User: The target is a plasmid maintenance system killer protein from Pseudomonadota. Where does my minibinder sit on it?

Target: MIKTFKNKDLQSLWETGKSKIDSRLQQRIIRRLDTLDAASQVSDINVPGYNFHMLKGFTPNRYTVHINGPWCITFEFKDGHVYHVDLEQYH

Starting binder: MKELSPEEKNRYYRMAMLFLHGNRSLEEVKRMVEEIMKNALPEEREELKKVKNANELGALIRKAKRESEKSEKGRSFYQRIMQGLARFFKKQ

Backbone model:
């Protein structure tokens, strides 16, 4: 289950369905968050098209999934739970 | 109305999430809300009436699932939601 968020607008979208996030991204984000929430183990998040992988240099381990263009969701995973979910832009 | 098992509730939860993620029309979302409201208590109906779209209904159902682990009131509301979803998915 998703336990905590770092991004306030991402948390609002997940918890209320309302957010300032670009409306064109919202459905893609919700689908990825739903995958995170349902995961029993981190490998469950390795979905075709998500470009799931571990980010180097983080303690505890931090992972990413791709949304669209430069946008990614990053998170930590421990014991079937997801923490510090963030919305990040690369490049 | 019969009480749904944990497995049945999980199945209807997943069906609802797949439905709501599928780019549904407001009319389709409204029909799902209407089925849920049939069993709802007055205060629950007021919250359900505020739902405007698929994203908001999805968030409401996810919140109800979380609250079902915290209180008897939350458990009862979630049970009523799942009963409404069961009716929605059986209608064609």
């Amino acid at each position: 289950m998703i336990k905590t968020f770092k991004n306030k607008d991402l948390q609002s979208l997940w918890e209320t369905g309302k957010s300032k996030i670009d409306s064109r991204l919202q459905q893609r984000i919700i689908r990825r968050l739903d995958t995170l929430d349902a995961a029993s183990q981190v490998s469950d998040i390795n979905v075709p098209g998500y470009n799931f992988h571990m980010l180097k240099g983080f303690t505890p381990n931090r992972y990413t999934v791709h949304i669209n263009g430069p946008w990614c969701i990053t998170f930590e995973f421990k014991d079937g739970h997801v923490y510090h979910v963030d919305l990040e832009q690369y490049h | 109305m019969k009480e749904l098992s944990p497995e049945e509730k999980n199945r209807y939860y997943r069906m609802a999430m797949l439905f709501l993620h599928g780019n549904r029309s407001l009319e389709e979302v409204k029909r799902m809300v209407e089925e849920i409201m049939k069993n709802a208590l007055p205060e629950e109906r007021e919250e359900l009436k505020k739902v405007k779209n698929a994203n908001e209904l999805g968030a409401l159902i996810r919140k109800a699932k979380r609250e079902s682990e915290k209180s008897e009131k939350g458990r009862s509301f979630y049970q009523r939601i799942m009963q409404g979803l069961a009716r929605f998915f059986k209608k064609q």

Reply: Binder helix 1 rests H21 against target I30, R31 and D34, while helix 4 reaches target M1, W14, T16 to K18, Q26 and Q27. Every structure and binding outcome here is computed, and none is measured.

User: Binder M17 grazes target D34, and A59 rests on target T16. Do M17I and A59L push affinity up or down?

Reply: Down, by prediction. I17 packs against target D34, and L59 against target T16 and G17. The binder shifts, gaining hydrogen bonds to target D37 and A38 but losing one to Q26. Neither replacement can be blamed alone.

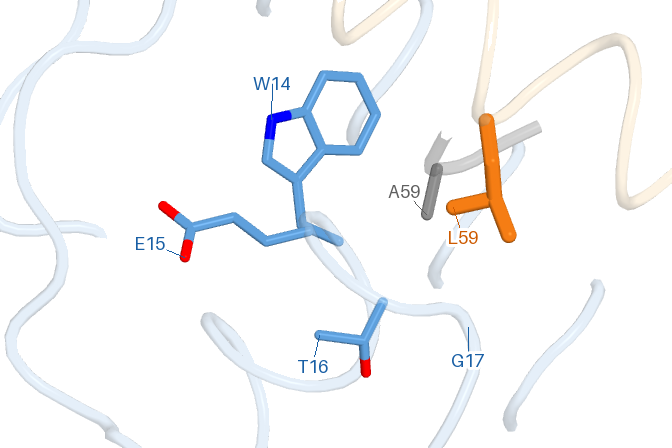
A59L is shown with the old side chain gray, the new one orange, and target W14 to G17 blue. Only one of the repeated predictions is pictured each time, with dashes for its possible hydrogen bonds; the text follows the consensus of the predictions, so the two can differ.

User: Does A59M alone, at that contact with target T16, give better affinity than the start?

Reply: No, far poorer predicted affinity, with no reliable pose. Methionine may be too long or flexible here. The start remains the working design.

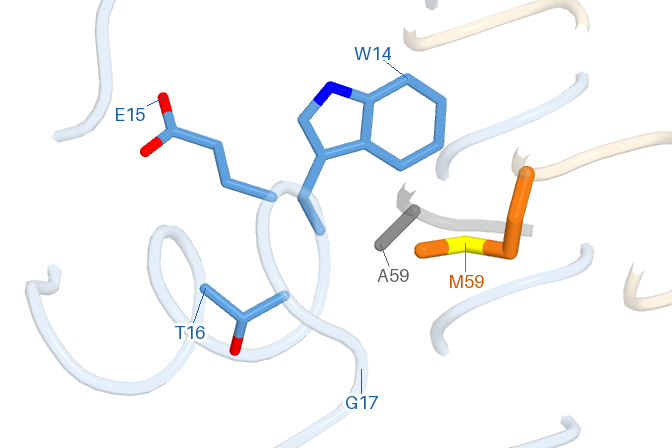
A59M is shown beside target W14 to G17.

User: Do A16G, L26K, A59L and K65R favour binding or disfavour it? Of the old residues, only A59 has a steady contact, with target T16.

Reply: They favour it in the model, and this mutant becomes the working design. R65 lies against target M1, and its positive guanidinium suits target D37, forming a salt bridge and a backbone hydrogen bond. L59 covers target T16 and G17, while G16 and K26 make no steady contact. Binder N10 and Y13 gain hydrogen bonds. Since L59 also appears in the poorer first mutant, R65 is a plausible contributor, though its effect is not isolated.

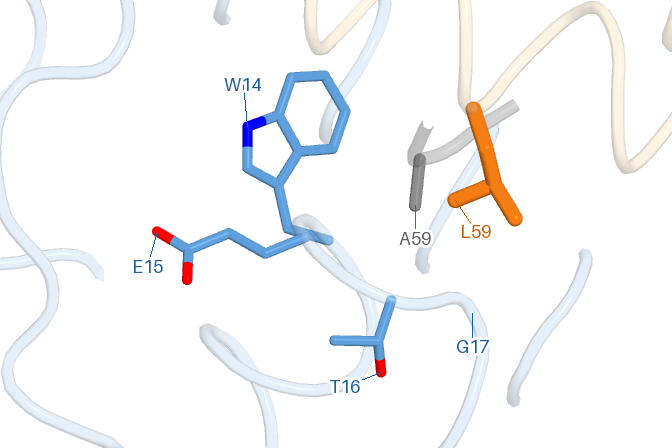
A59L is shown beside target W14 to G17.

User: Binder Y13 touches target D37 and A38; H21, target I30, R31 and D34; L59, target T16 and G17; and E69, target M1 and K3. Which way do Y13I, H21A, L59Q and E69G move affinity?

Reply: Sharply down, the prediction says. No dependable pose emerges, perhaps because the side chains bonding to target D37, D34 and K3 all disappear.

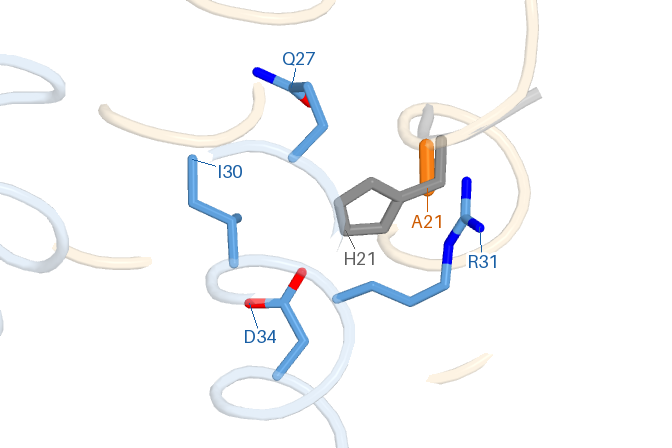
H21A is shown near target I30, R31 and D34.

User: Binder R14 rests on target A38, and R66 on target E15. Do R14H and R66W improve on the working design's affinity?

Reply: No, modelled affinity is much poorer, and placement is uncertain. Rings may fit badly where flexible, positive arginines lie, but either replacement could be responsible.

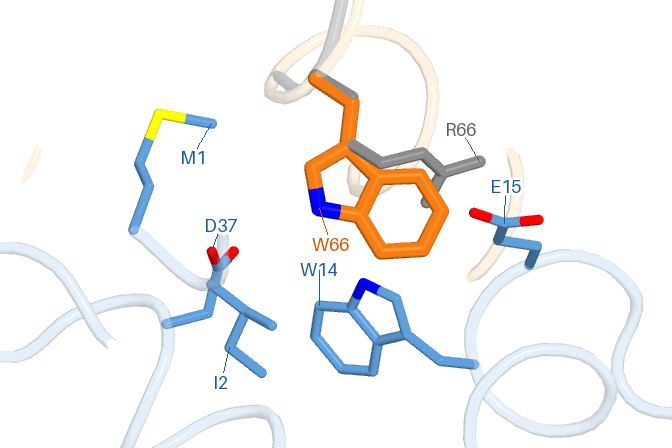
R66W is shown near target M1, W14 and E15.

User: Binder E67 has no steady target contact. Does E67D favour or disfavour binding?

Reply: It favours predicted binding and joins the working design. The shorter aspartate keeps the charge and has no steady partner either, so contacts do not explain the gain.

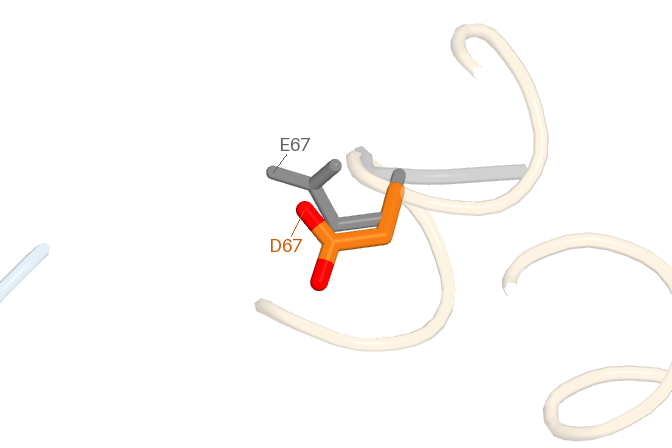
E67D is shown with no target residue nearby.

User: Binder N10, Y13 and H21 hydrogen-bond to target S40, D37 and D34 respectively, and R66 brushes target M1, W14 and E15. Do N10Y, Y13T, H21Y and R66F raise or lower affinity?

Reply: They lower computed affinity greatly, leaving no trustworthy pose. Hydrogen bonds need precise spacing, which resizing three partners probably spoils.

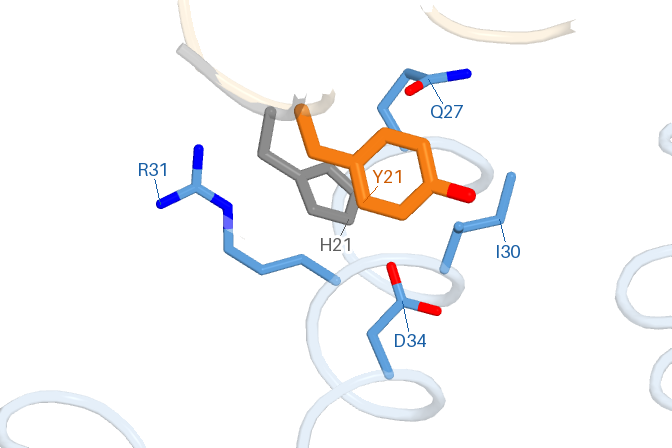
H21Y is shown near target I30, R31 and D34.

User: Is affinity better with K9L, N55K, L59A and R65K? Binder K9 has no steady partner, N55 grazes target Q27, L59 covers target T16 and G17, and R65 holds target M1 and D37.

Reply: No, it is predicted to be far poorer, without a settled pose. Reverting positions 59 and 65 may cost packing and hydrogen bonds, although the four effects cannot be separated.

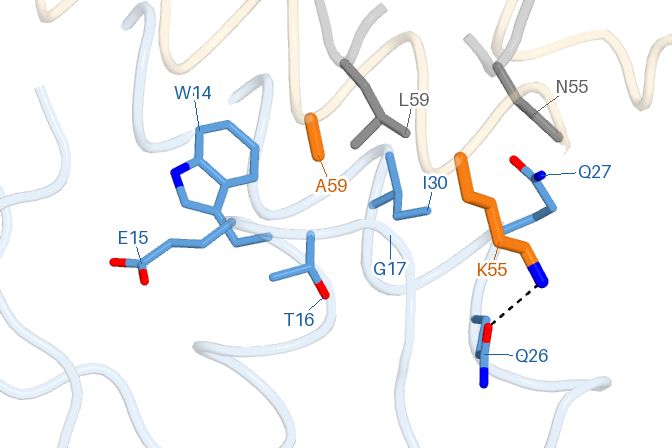
L59A and N55K are shown near target T16, G17 and Q27.

User: Binder M17 touches target D34; R62, target W14 and D34; R65, target M1 and D37; and R66, lightly, target M1, W14 and E15. Do M17Q, R62M, R65S and R66Y help or hinder binding?

Reply: They hinder it severely in the model, which finds no convincing placement. Removing the salt bridges to both target D34 and D37 is a likely cause.

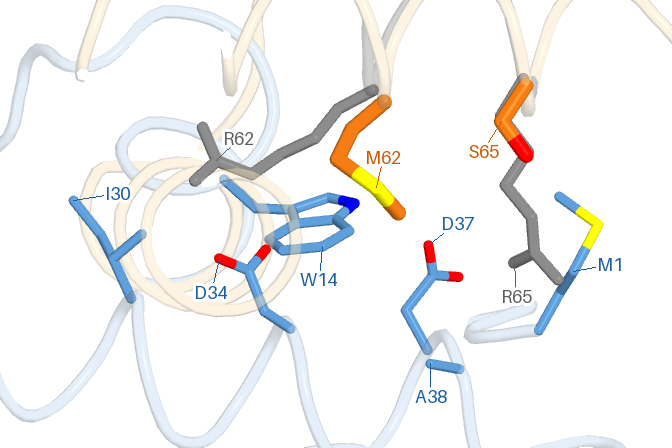
R65S and R62M are shown near target W14, D34 and D37.

User: Binder G16 lacks steady contacts, while H21 lies on target I30 and R31 and hydrogen-bonds to D34. Do G16M and H21L send affinity up or down?

Reply: Far down, as computed, with the pose unresolved. Leucine cannot supply histidine's side-chain hydrogen bond, which may matter, as may the added bulk at position 16.

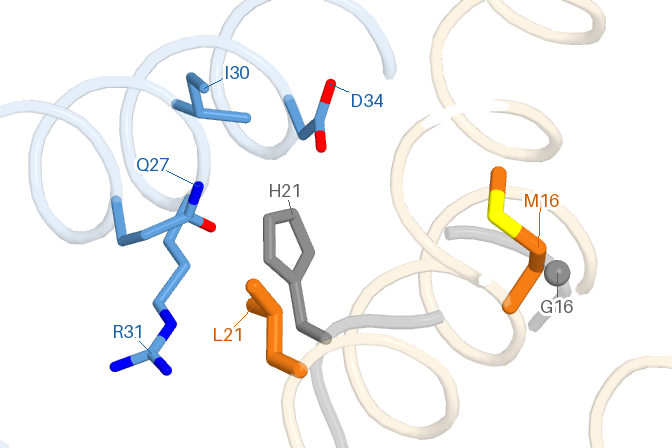
H21L and G16M are shown with target I30, R31 and D34.

User: Binder N55 only skims target Q27, and S68 has no steady partner. Do N55K and S68T give better affinity?

Reply: Yes, better predicted affinity, and both enter the working design. K55 lies against target G17 and hydrogen-bonds to its backbone, plausibly thanks to lysine's longer reach. T68 makes no steady contact but could contribute indirectly.

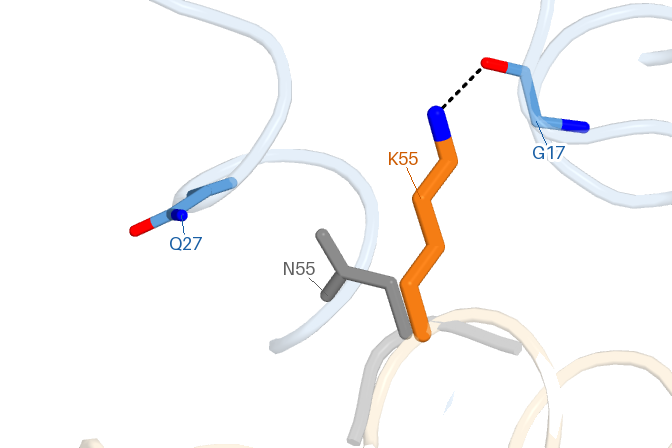
N55K is shown near target G17 and Q27.

User: Do H21L, K50S, L59F and L60F favour binding or disfavour it? Binder H21 meets target I30, R31 and D34, L59 meets target T16 and G17, and the others lack steady contacts.

Reply: They strongly disfavour modelled binding, and no pose is reliable. This mutant again removes the histidine, and phenylalanine may crowd position 59.

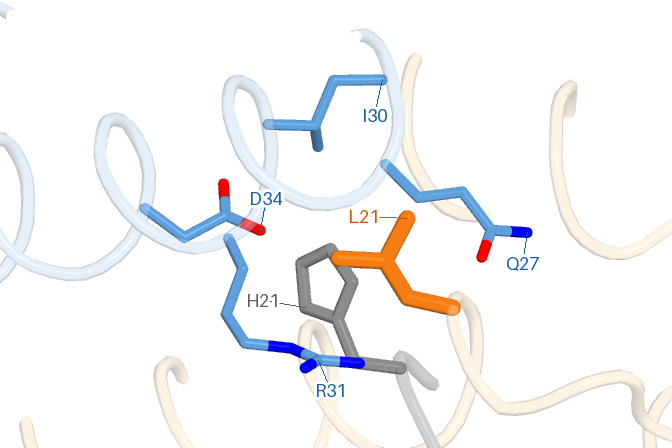
H21L is shown near target I30, R31 and D34.

User: Binder E34, on helix 2, has no steady target contact. Does E34Q push affinity up or down?

Reply: Neither direction, it seems from the prediction. Q34 also finds no partner, so this charge probably matters little. The working design keeps E34.

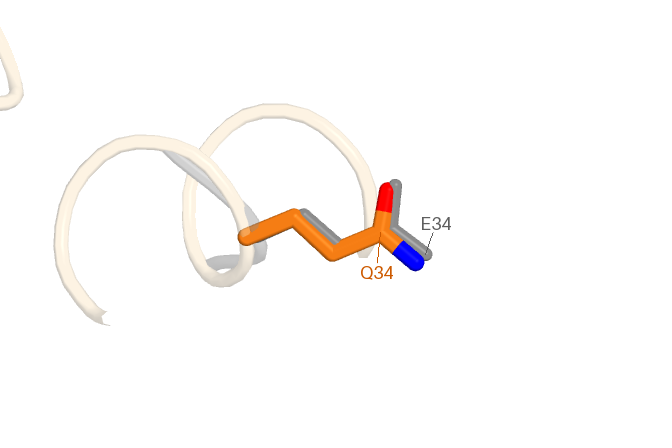
E34Q is shown with no target residue nearby.

User: Binder H21 touches target I30, R31 and D34; L59, target T16 and G17; R65, target M1 and D37; and R66, target E15. Do H21R, L59H, R65L and R66N improve affinity?

Reply: No, expected affinity is far poorer. The binder sits differently: R21 takes over the salt bridge to target D37, L65 and N66 move onto target R31, and H59 has no steady contact. The new arrangement apparently fails to make up for the old.

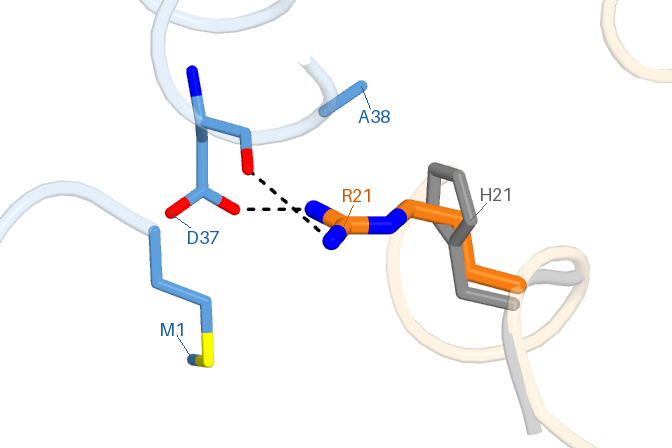
H21R is shown near target M1, D37 and A38.

User: Binder K52 sits in a loop without steady target contact. Does K52R favour or disfavour binding?

Reply: Neither, the model suggests. R52 keeps the charge and gains no contact, which may explain the similar result. The working design keeps K52.

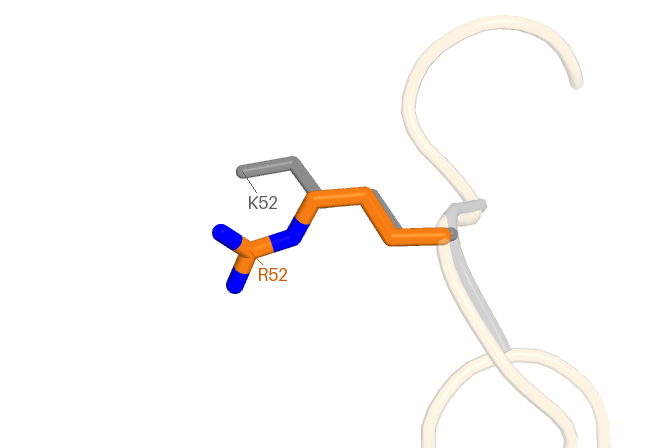
K52R is shown with no target residue nearby.

User: Binder Y13 hydrogen-bonds to target D37, L59 covers target T16 and G17, and R62 and E69 pair with target D34 and K3 respectively. Which way do Y13F, L59N, R62E and E69V move affinity?

Reply: Steeply down, by prediction, with no credible pose. Likely reasons include losing tyrosine's hydroxyl and both salt bridges, and placing a negative charge beside target D34.

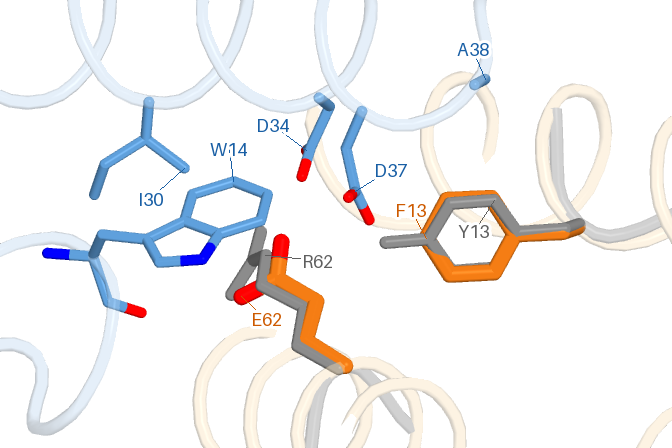
Y13F and R62E are shown near target W14, D34 and D37.

User: Which design is best overall?

Reply: The one carrying A16G, L26K, N55K, A59L, K65R, E67D and S68T, which has a confident modelled interface and far better predicted binding than the start.

Its sequence: MKELSPEEKNRYYRMGMLFLHGNRSKEEVKRMVEEIMKNALPEEREELKKVKNAKELGLLIRKARRDTEKSEKGRSFYQRIMQGLARFFKKQ

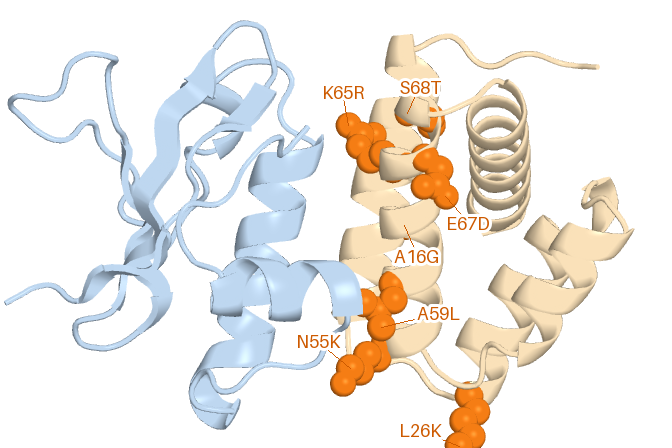
The whole complex is shown with the target pale blue, the binder pale orange, and side chains differing from the start as orange spheres.

User: What does this target want from a binder?

Reply: The predictions favour two helices converging on target D34 and D37. Binder helix 4 supplies arginines at 62 and 65, which pair with those acids while lying against target W14 and M1. It also offers lysine at 55 for the backbone of target G17, leucine at 59 over target T16 and G17, arginine at 66 against target E15, and glutamate at 69 for target K3.

On helix 1, the favoured design has hydrogen-bonding side chains: N10 for target A38 and S40, Y13 for target D37, and H21 for target D34. Binder R14 and M17 add packing.

The predictions argue against methionine at 59, and against replacing Y13, H21 or the interface arginines. Only the methionine warning rests on a single replacement; the others come from combined changes, so each position's share is uncertain.